Researcher: The target is ribosomal protein uL18 from Mycoplasmatota: MAKLSRNQARKAKNLKIRTKITGTAERPRLSVFRSHMNFSAQLIDDSKSITIVGITTAKKGSKEYHGNIKSAHELGLKFAKMIKEKNVSKIVFDRSGYLYHGRVKAFAEALRSEGIEF

The starting binder is a nanobody: QVQLQESGGGLVQAGGSLRLSCAASGHSFSDYTMGWFRQAPGKEREFVGAIDSYFRSTSYADSVKDRFTISRDNAKNTVYLEMNNLKPEDTAVYYCAAADVSLFGATGPSFYDYWGQGTQVTVSS

Computed backbone of the complex, before any changes:
Amino acid sequence: MAKLSRNQARKAKNLKIRTKITGTAERPRLSVFRSHMNFSAQLIDDSKSITIVGITTAKKGSKEYHGNIKSAHELGLKFAKMIKEKNVSKIVFDRSGYLYHGRVKAFAEALRSEGIEF
Amino acid sequence: QVQLQESGGGLVQAGGSLRLSCAASGHSFSDYTMGWFRQAPGKEREFVGAIDSYFRSTSYADSVKDRFTISRDNAKNTVYLEMNNLKPEDTAVYYCAAADVSLFGATGPSFYDYWGQGTQVTVSS
């Protein structure tokens, strides 16, 4: 590994600390993953190290394209219903380094439109 | 589009066992989340359990946990529900279902997109 400057090392450490978001059963952590073809989300209770609910457009062995804003939004609407089925209305959104735009924004806004708070 | 057909239902005495099968046609369904639901007379369709390859999970309703087992045979495009220690309360029409997206933790029938016609299971006391 090339050595980081003192400033670069400090920024990386601070970013790592700020991205360590912890969810509980009462306010679980929403984690998203975005690939070229697909979008995925999980609702996680970090206190028990379990996934409460999860959803993805991805299927093993499939190369169908789901990498657009419409698919992310539709997935968000369905995932909101899954979250509410678990009697959860408040979450902590873990962006995991993704910018808040495009598919991530569409997914998040679908959740908010269904009454999920974060 | 996938088509689902349940089989293996019938009459069994309390404490007995049955294995239901759900055969899929039209497309390989090894990639789908597959669920089992049941509906007793006068009641709403309720979740029994689900199996999903993407999340590598198998889940069950509390009422059937430790008595029922879901498995799949991808070569035959078939999912199974093995039901042991059956009780009169298990009497219902059993439905196989598939979801267009991979799911974990969801139990509502509205999350599933394709349904079989059902098979009757009757457990006598």

How does it sit?

Modeller: All structures and binding outcomes here are predictions, untested by experiment, and numbering is sequential along each chain. The binder's CDR3 lies across a target strand and the neighbouring helix. Its Ser102 and Phe104 form backbone hydrogen bonds with the strand's Thr56 and Gly54, while Val101 and Leu103 cover target Ile55. Binder Leu103, Ala106 and Phe111 meet the helix at Met82, and Thr107 and Gly108 hydrogen-bond to its Glu85. CDR2 adds Tyr54 and Phe55 around target Thr56, and CDR1's Asp31 touches target Lys59. This design is our first reference.

Researcher: Does F55I reduce binding to the target?

Modeller: Yes, it is predicted to. The binder's Phe55 rests on target Gly54, Ile55 and Thr56, but isoleucine keeps no stable contact. Binder Ser102 also loses its hydrogen bond to target Ala58, and Phe104 leaves target Ile52. A shorter, branched side chain probably cannot cover the strand as the flat ring does.

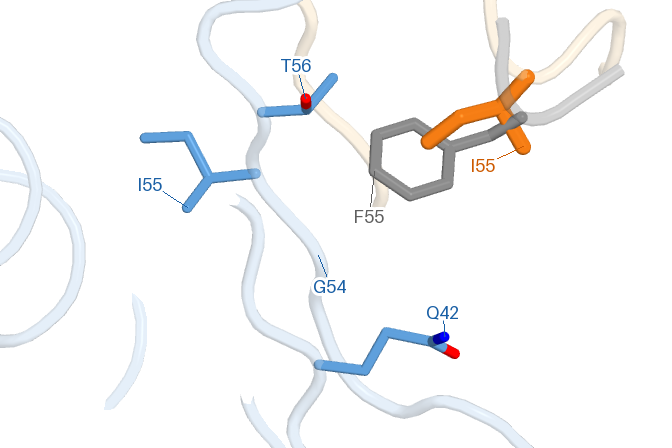
F55I near target Gly54, Ile55 and Thr56, with the old side chain gray, the new one orange and target residues blue. The close-ups each come from a single predicted structure, whose polar contacts are dashed; the description keeps to bonds found in a majority of the models.

Researcher: Is S102T an upgrade?

Modeller: No, a predicted downgrade. Threonine keeps serine's hydrogen bonds to target Thr56 and Ala58 and adds packing on Thr56. However, binder Phe55 loses all three strand contacts, so the extra methyl may disturb how the two loops share this surface.

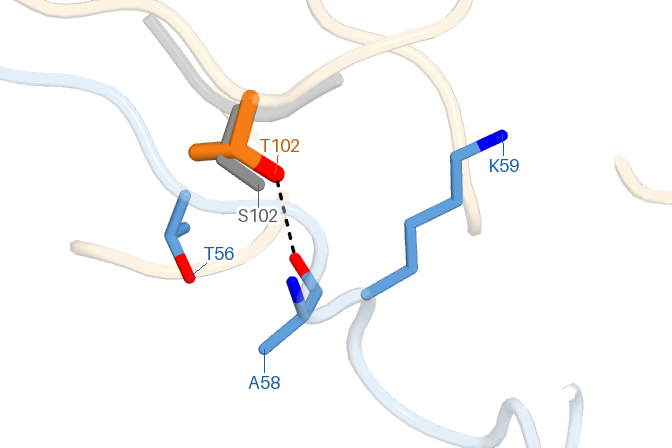
S102T beside target Thr56, Ala58 and Lys59.

Researcher: Is A106L predicted to strengthen or weaken binding?

Modeller: To weaken it greatly. The binder's Ala106 sits against target Met82, and with leucine the binder cannot be placed reliably. That suggests room for only a small side chain against the helix.

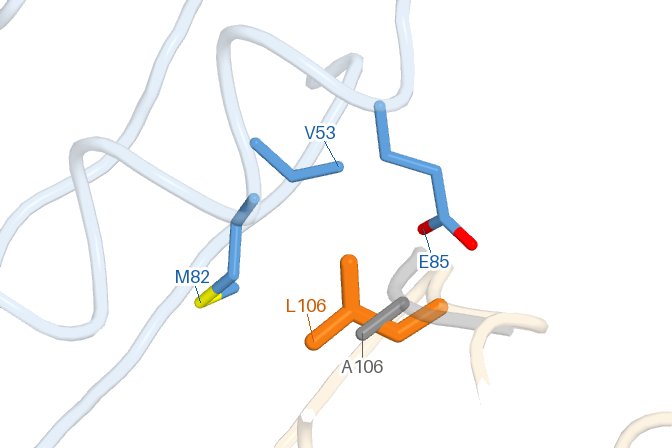
A106L near target Val53, Met82 and Glu85.

Researcher: Evaluate Y54L+S102T against the reference.

Modeller: It probably underperforms. In CDR2, tyrosine's contacts with target Thr56 and Ala58 give way to a leucine contact with Lys60. Binder Thr102 again keeps its hydrogen bonds while Phe55 comes off the strand. S102T does that alone, so leucine's own effect is unclear.

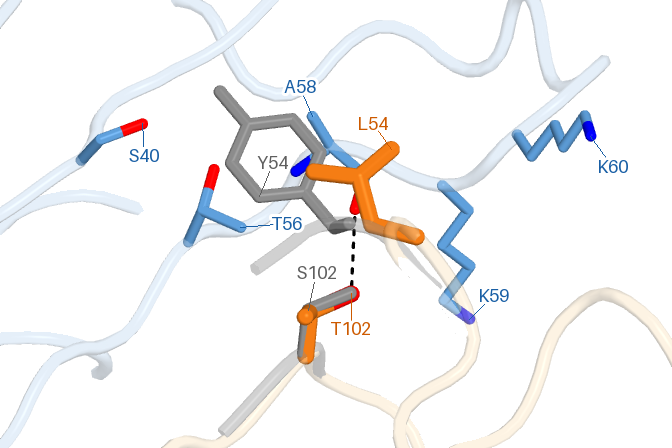
Y54L+S102T around target Thr56, Ala58, Lys59 and Lys60.

Researcher: Does V101P+L103Y reduce binding?

Modeller: Yes, sharply in the prediction, which finds no dependable pose. The original valine and leucine cover a hydrophobic patch of target Ile55, Leu75 and Met82. Proline constrains the backbone and tyrosine adds bulk and a hydroxyl, so either might spoil the fit.

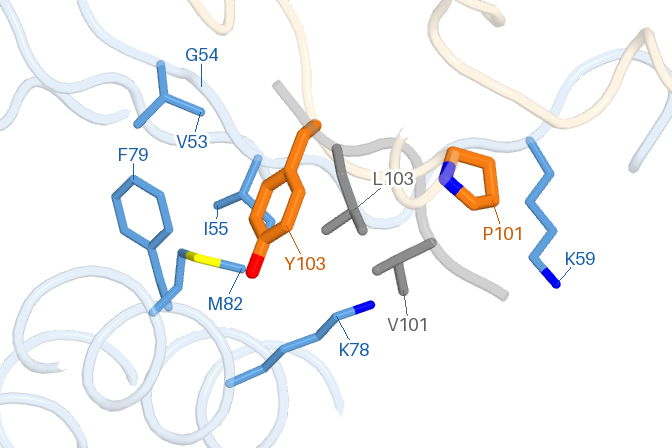
V101P+L103Y near target Ile55, Lys78, Phe79 and Met82.

Researcher: Is D52N+F55W an upgrade?

Modeller: No, a large predicted downgrade, with the binder's placement uncertain. Its Asp52 has no lasting target contact but may help shape CDR2, and tryptophan may be too large for Phe55's place on the strand. The two effects cannot be separated.

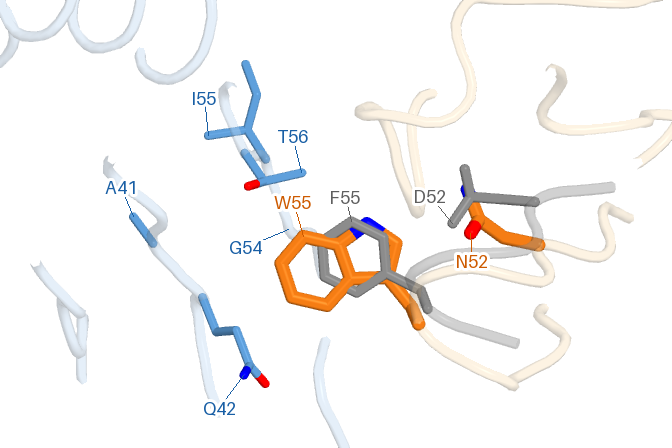
D52N+F55W near target Gln42, Gly54, Ile55 and Thr56.

Researcher: Is Y54L+F104I predicted to strengthen or weaken binding?

Modeller: To weaken it greatly, leaving no trustworthy pose. The binder's Phe104 spans target Thr51 to Gly54 and bonds to the latter's backbone. The earlier variant containing Y54L still docks, which casts suspicion on isoleucine and its branch next to the backbone, though F104I is not tested alone.

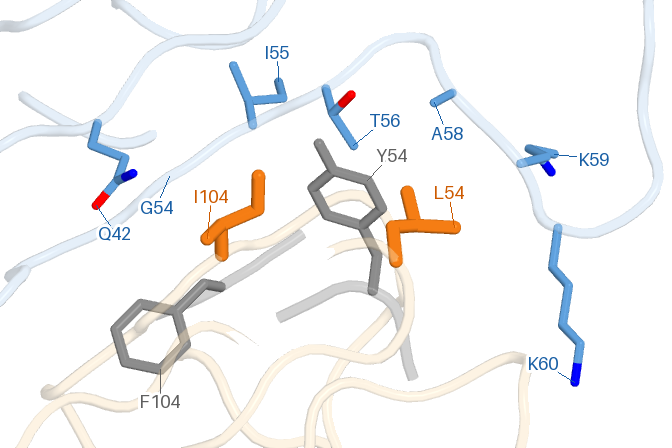
Y54L+F104I along target Gly54, Ile55, Thr56 and Ala58.

Researcher: Evaluate Y54Q+S102F against the reference.

Modeller: It probably underperforms. Binder Gln54 only grazes target Thr56, Ala58 and Lys60. Phe102 keeps the backbone bond to target Thr56 and packs there and on Ala58 and Lys59, but has no hydroxyl to bond to Ala58. The new packing apparently fails to repay the combined losses.

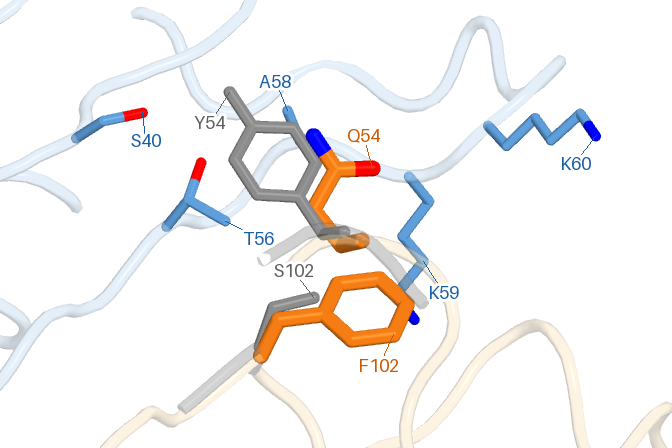
Y54Q+S102F around target Thr56, Ala58, Lys59 and Lys60.

Researcher: Does G108D+F111N reduce binding?

Modeller: Yes, the predicted drop is steep, and no convincing pose emerges. The binder's Gly108 bonds through its backbone to target Glu85, which could repel an aspartate. Asparagine also replaces the ring lying on target Lys78, Lys81 and Met82 with a small polar group. Either could be responsible.

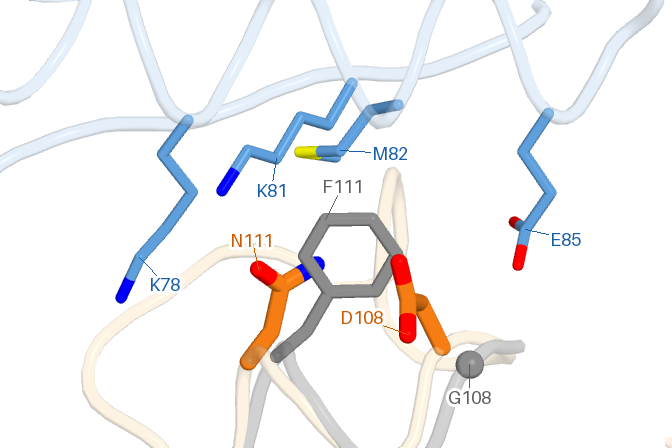
G108D+F111N laid onto the earlier design's pose, near target Lys78, Lys81, Met82 and Glu85.

Researcher: Is Y32M+S102Y an upgrade?

Modeller: No, a predicted downgrade. The binder's Tyr32 only brushes target Lys59, and methionine makes no consistent contact. Tyr102 keeps the backbone bond to target Thr56 and packs on Thr56 and Ala58, but loses serine's hydrogen bond to Ala58. That loss may matter, though the pair is not separated.

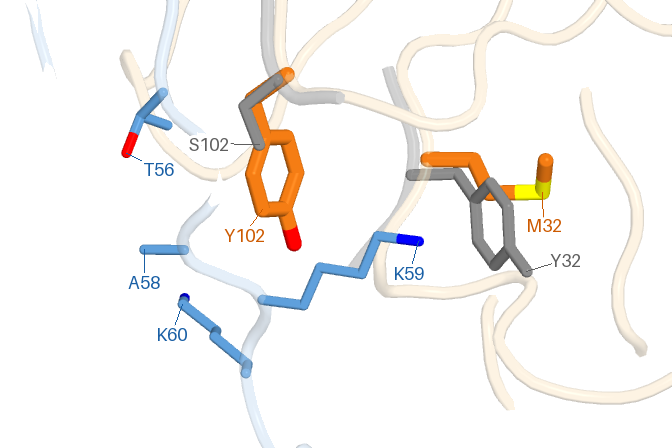
Y32M+S102Y near target Thr56, Ala58, Lys59 and Lys60.

Researcher: Is F104L+F111L predicted to strengthen or weaken binding?

Modeller: To strengthen it, and this becomes the reference. Binder Leu104 gives up target Ile52 and Val53 but keeps Thr51, Gly54 and the backbone bond. Leu111 covers the same helix residues as phenylalanine, and binder Asp100 gains a salt bridge to target Lys78. Smaller hydrophobic side chains may let CDR3 settle better, but neither earns the credit alone.

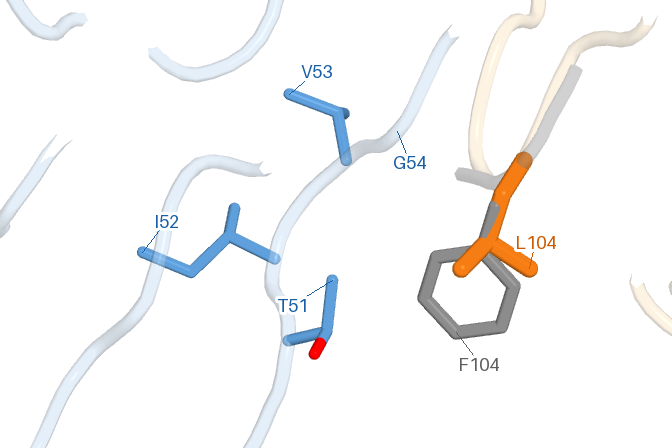
F104L beside target Thr51, Ile52, Val53 and Gly54.

Researcher: Evaluate F29I against that reference.

Modeller: It probably outperforms it, and is carried forward. Neither side chain at this CDR1 position holds a target contact. Binder Asp31 even loses its packing on target Lys59, and the new Asp100 salt bridge disappears. The contacts do not explain the gain, which might come from a change in loop shape.

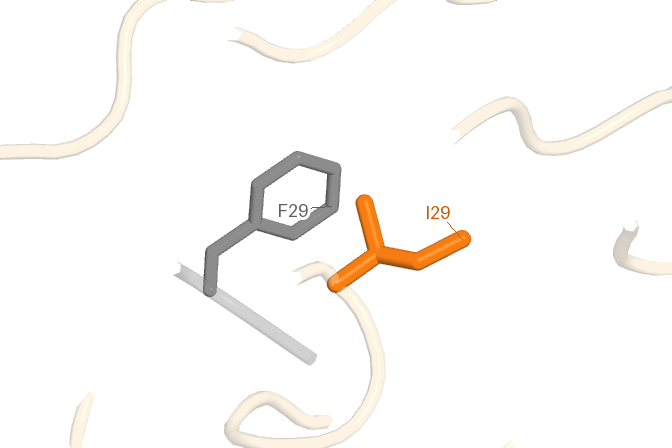
F29I, with no target residue close enough to be drawn.

Researcher: Does S28T+D31S reduce binding?

Modeller: No, it is predicted to increase it, giving a new reference. Binder position 28 has no regular target contact either way. Asp31 now only skims target Lys59 and Lys60, whereas serine packs on Lys59. A compact fit may matter more than opposite charge here, although Thr28 could contribute indirectly.

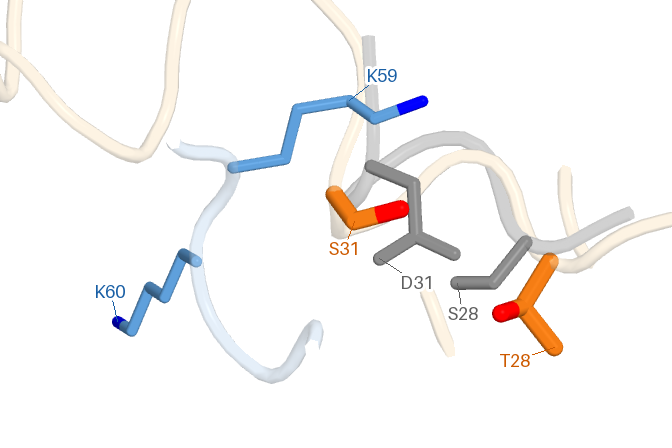
S28T+D31S near target Lys59 and Lys60.

Researcher: Is Y54E+S102T an upgrade?

Modeller: No, a predicted downgrade. The binder's Tyr54 now covers target Thr56, Ala58 and Lys59. Glutamate keeps only Ala58 and adds a hydrogen bond to the Lys60 backbone, while binder Thr102 bonds as in earlier rounds. The lost ring packing may hurt, but S102T is already unfavorable alone in the starting design.

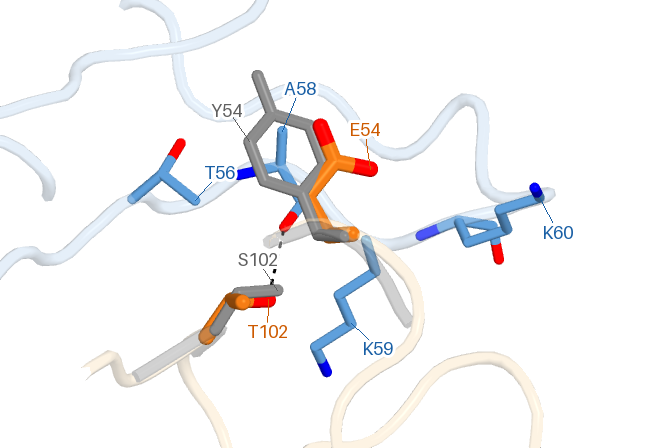
Y54E+S102T around target Thr56, Ala58, Lys59 and Lys60.

Researcher: Is S102D predicted to strengthen or weaken binding?

Modeller: To weaken it greatly. Aspartate keeps the backbone bond to target Thr56 but loses the bond to Ala58, plausibly because a carboxylate cannot donate to a backbone carbonyl. Binder Leu111 gains a backbone bond to target Lys78, yet binder Ser53, Tyr54 and Ala106 lose their packing on target Lys60, Lys59 and Met82 respectively.

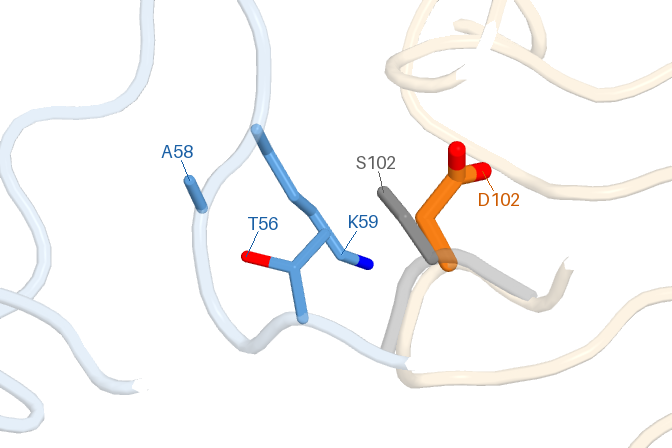
S102D beside target Thr56, Ala58 and Lys59.

Researcher: Evaluate S31M+R56L against the reference.

Modeller: It probably underperforms by a wide margin. Binder Met31 loses serine's contact with target Lys59. Leu56 removes a positive charge near target Lys60 but hardly touches that residue. Binder Asp100 and Gly105 also lose hydrogen bonds to target Lys59 and Lys86, and Leu111 leaves target Lys81. Any relief from repulsion seems outweighed by this wider loosening, which cannot be pinned on either substitution.

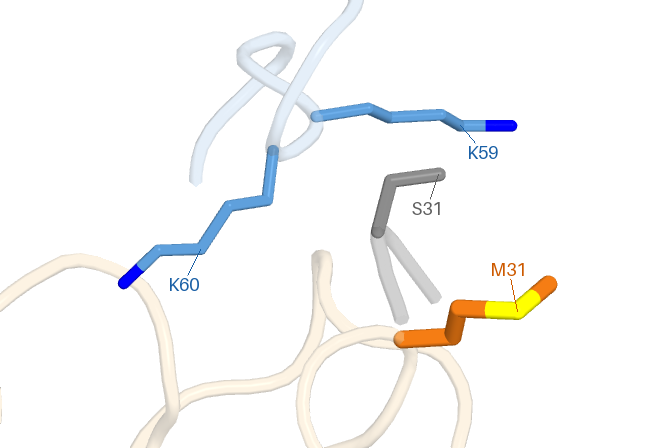
S31M near target Lys59 and Lys60.

Researcher: Which design is best overall?

Modeller: The one carrying S28T+F29I+D31S+F104L+F111L, with a confidently modelled interface and far better predicted binding than the start: QVQLQESGGGLVQAGGSLRLSCAASGHTISSYTMGWFRQAPGKEREFVGAIDSYFRSTSYADSVKDRFTISRDNAKNTVYLEMNNLKPEDTAVYYCAAADVSLLGATGPSLYDYWGQGTQVTVSS

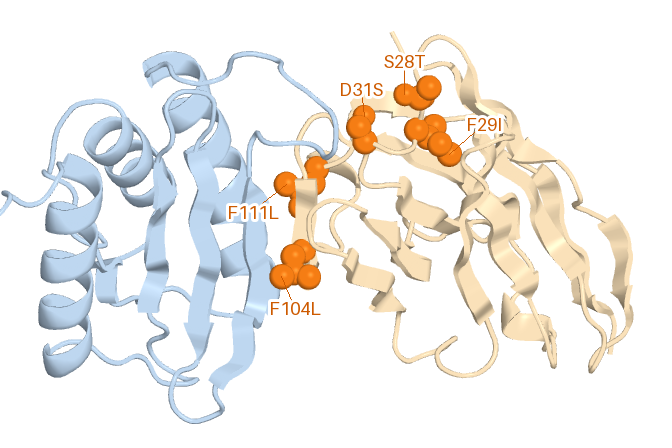
The final complex, with the target pale blue, the binder pale orange and side chains that differ from the start as orange spheres.

Researcher: What does this target want from a binder?

Modeller: The predictions favor a CDR3 that pairs its backbone with target Gly54 and Thr56 and covers Ile55, Leu75 and Met82 with hydrophobic side chains. On the binder, that means Val101, Leu103 and a small Ala106, with leucines at 104 and 111 preferred as a pair. Position 102 favors serine, small and able to bond to target Ala58, over every replacement tried.

Around that core, they favor keeping the binder's aromatic Tyr54 and Phe55, and Thr107 and Gly108 against target Glu85. CDR1 does best with Ile29 and the Thr28 and Ser31 pair. The final model also has binder Asp100 and Gly105 bonding to target Lys59 and Lys86, and a salt bridge from binder Asp113 to target Lys78.

They argue against bulk at binder position 106, bulk or negative charge at 102, and isoleucine at 55. On the weaker evidence of paired substitutions, they also discourage proline at 101, larger rings at 55 and 103, isoleucine at 104, long side chains at 31, aspartate at 108 and a polar residue at 111.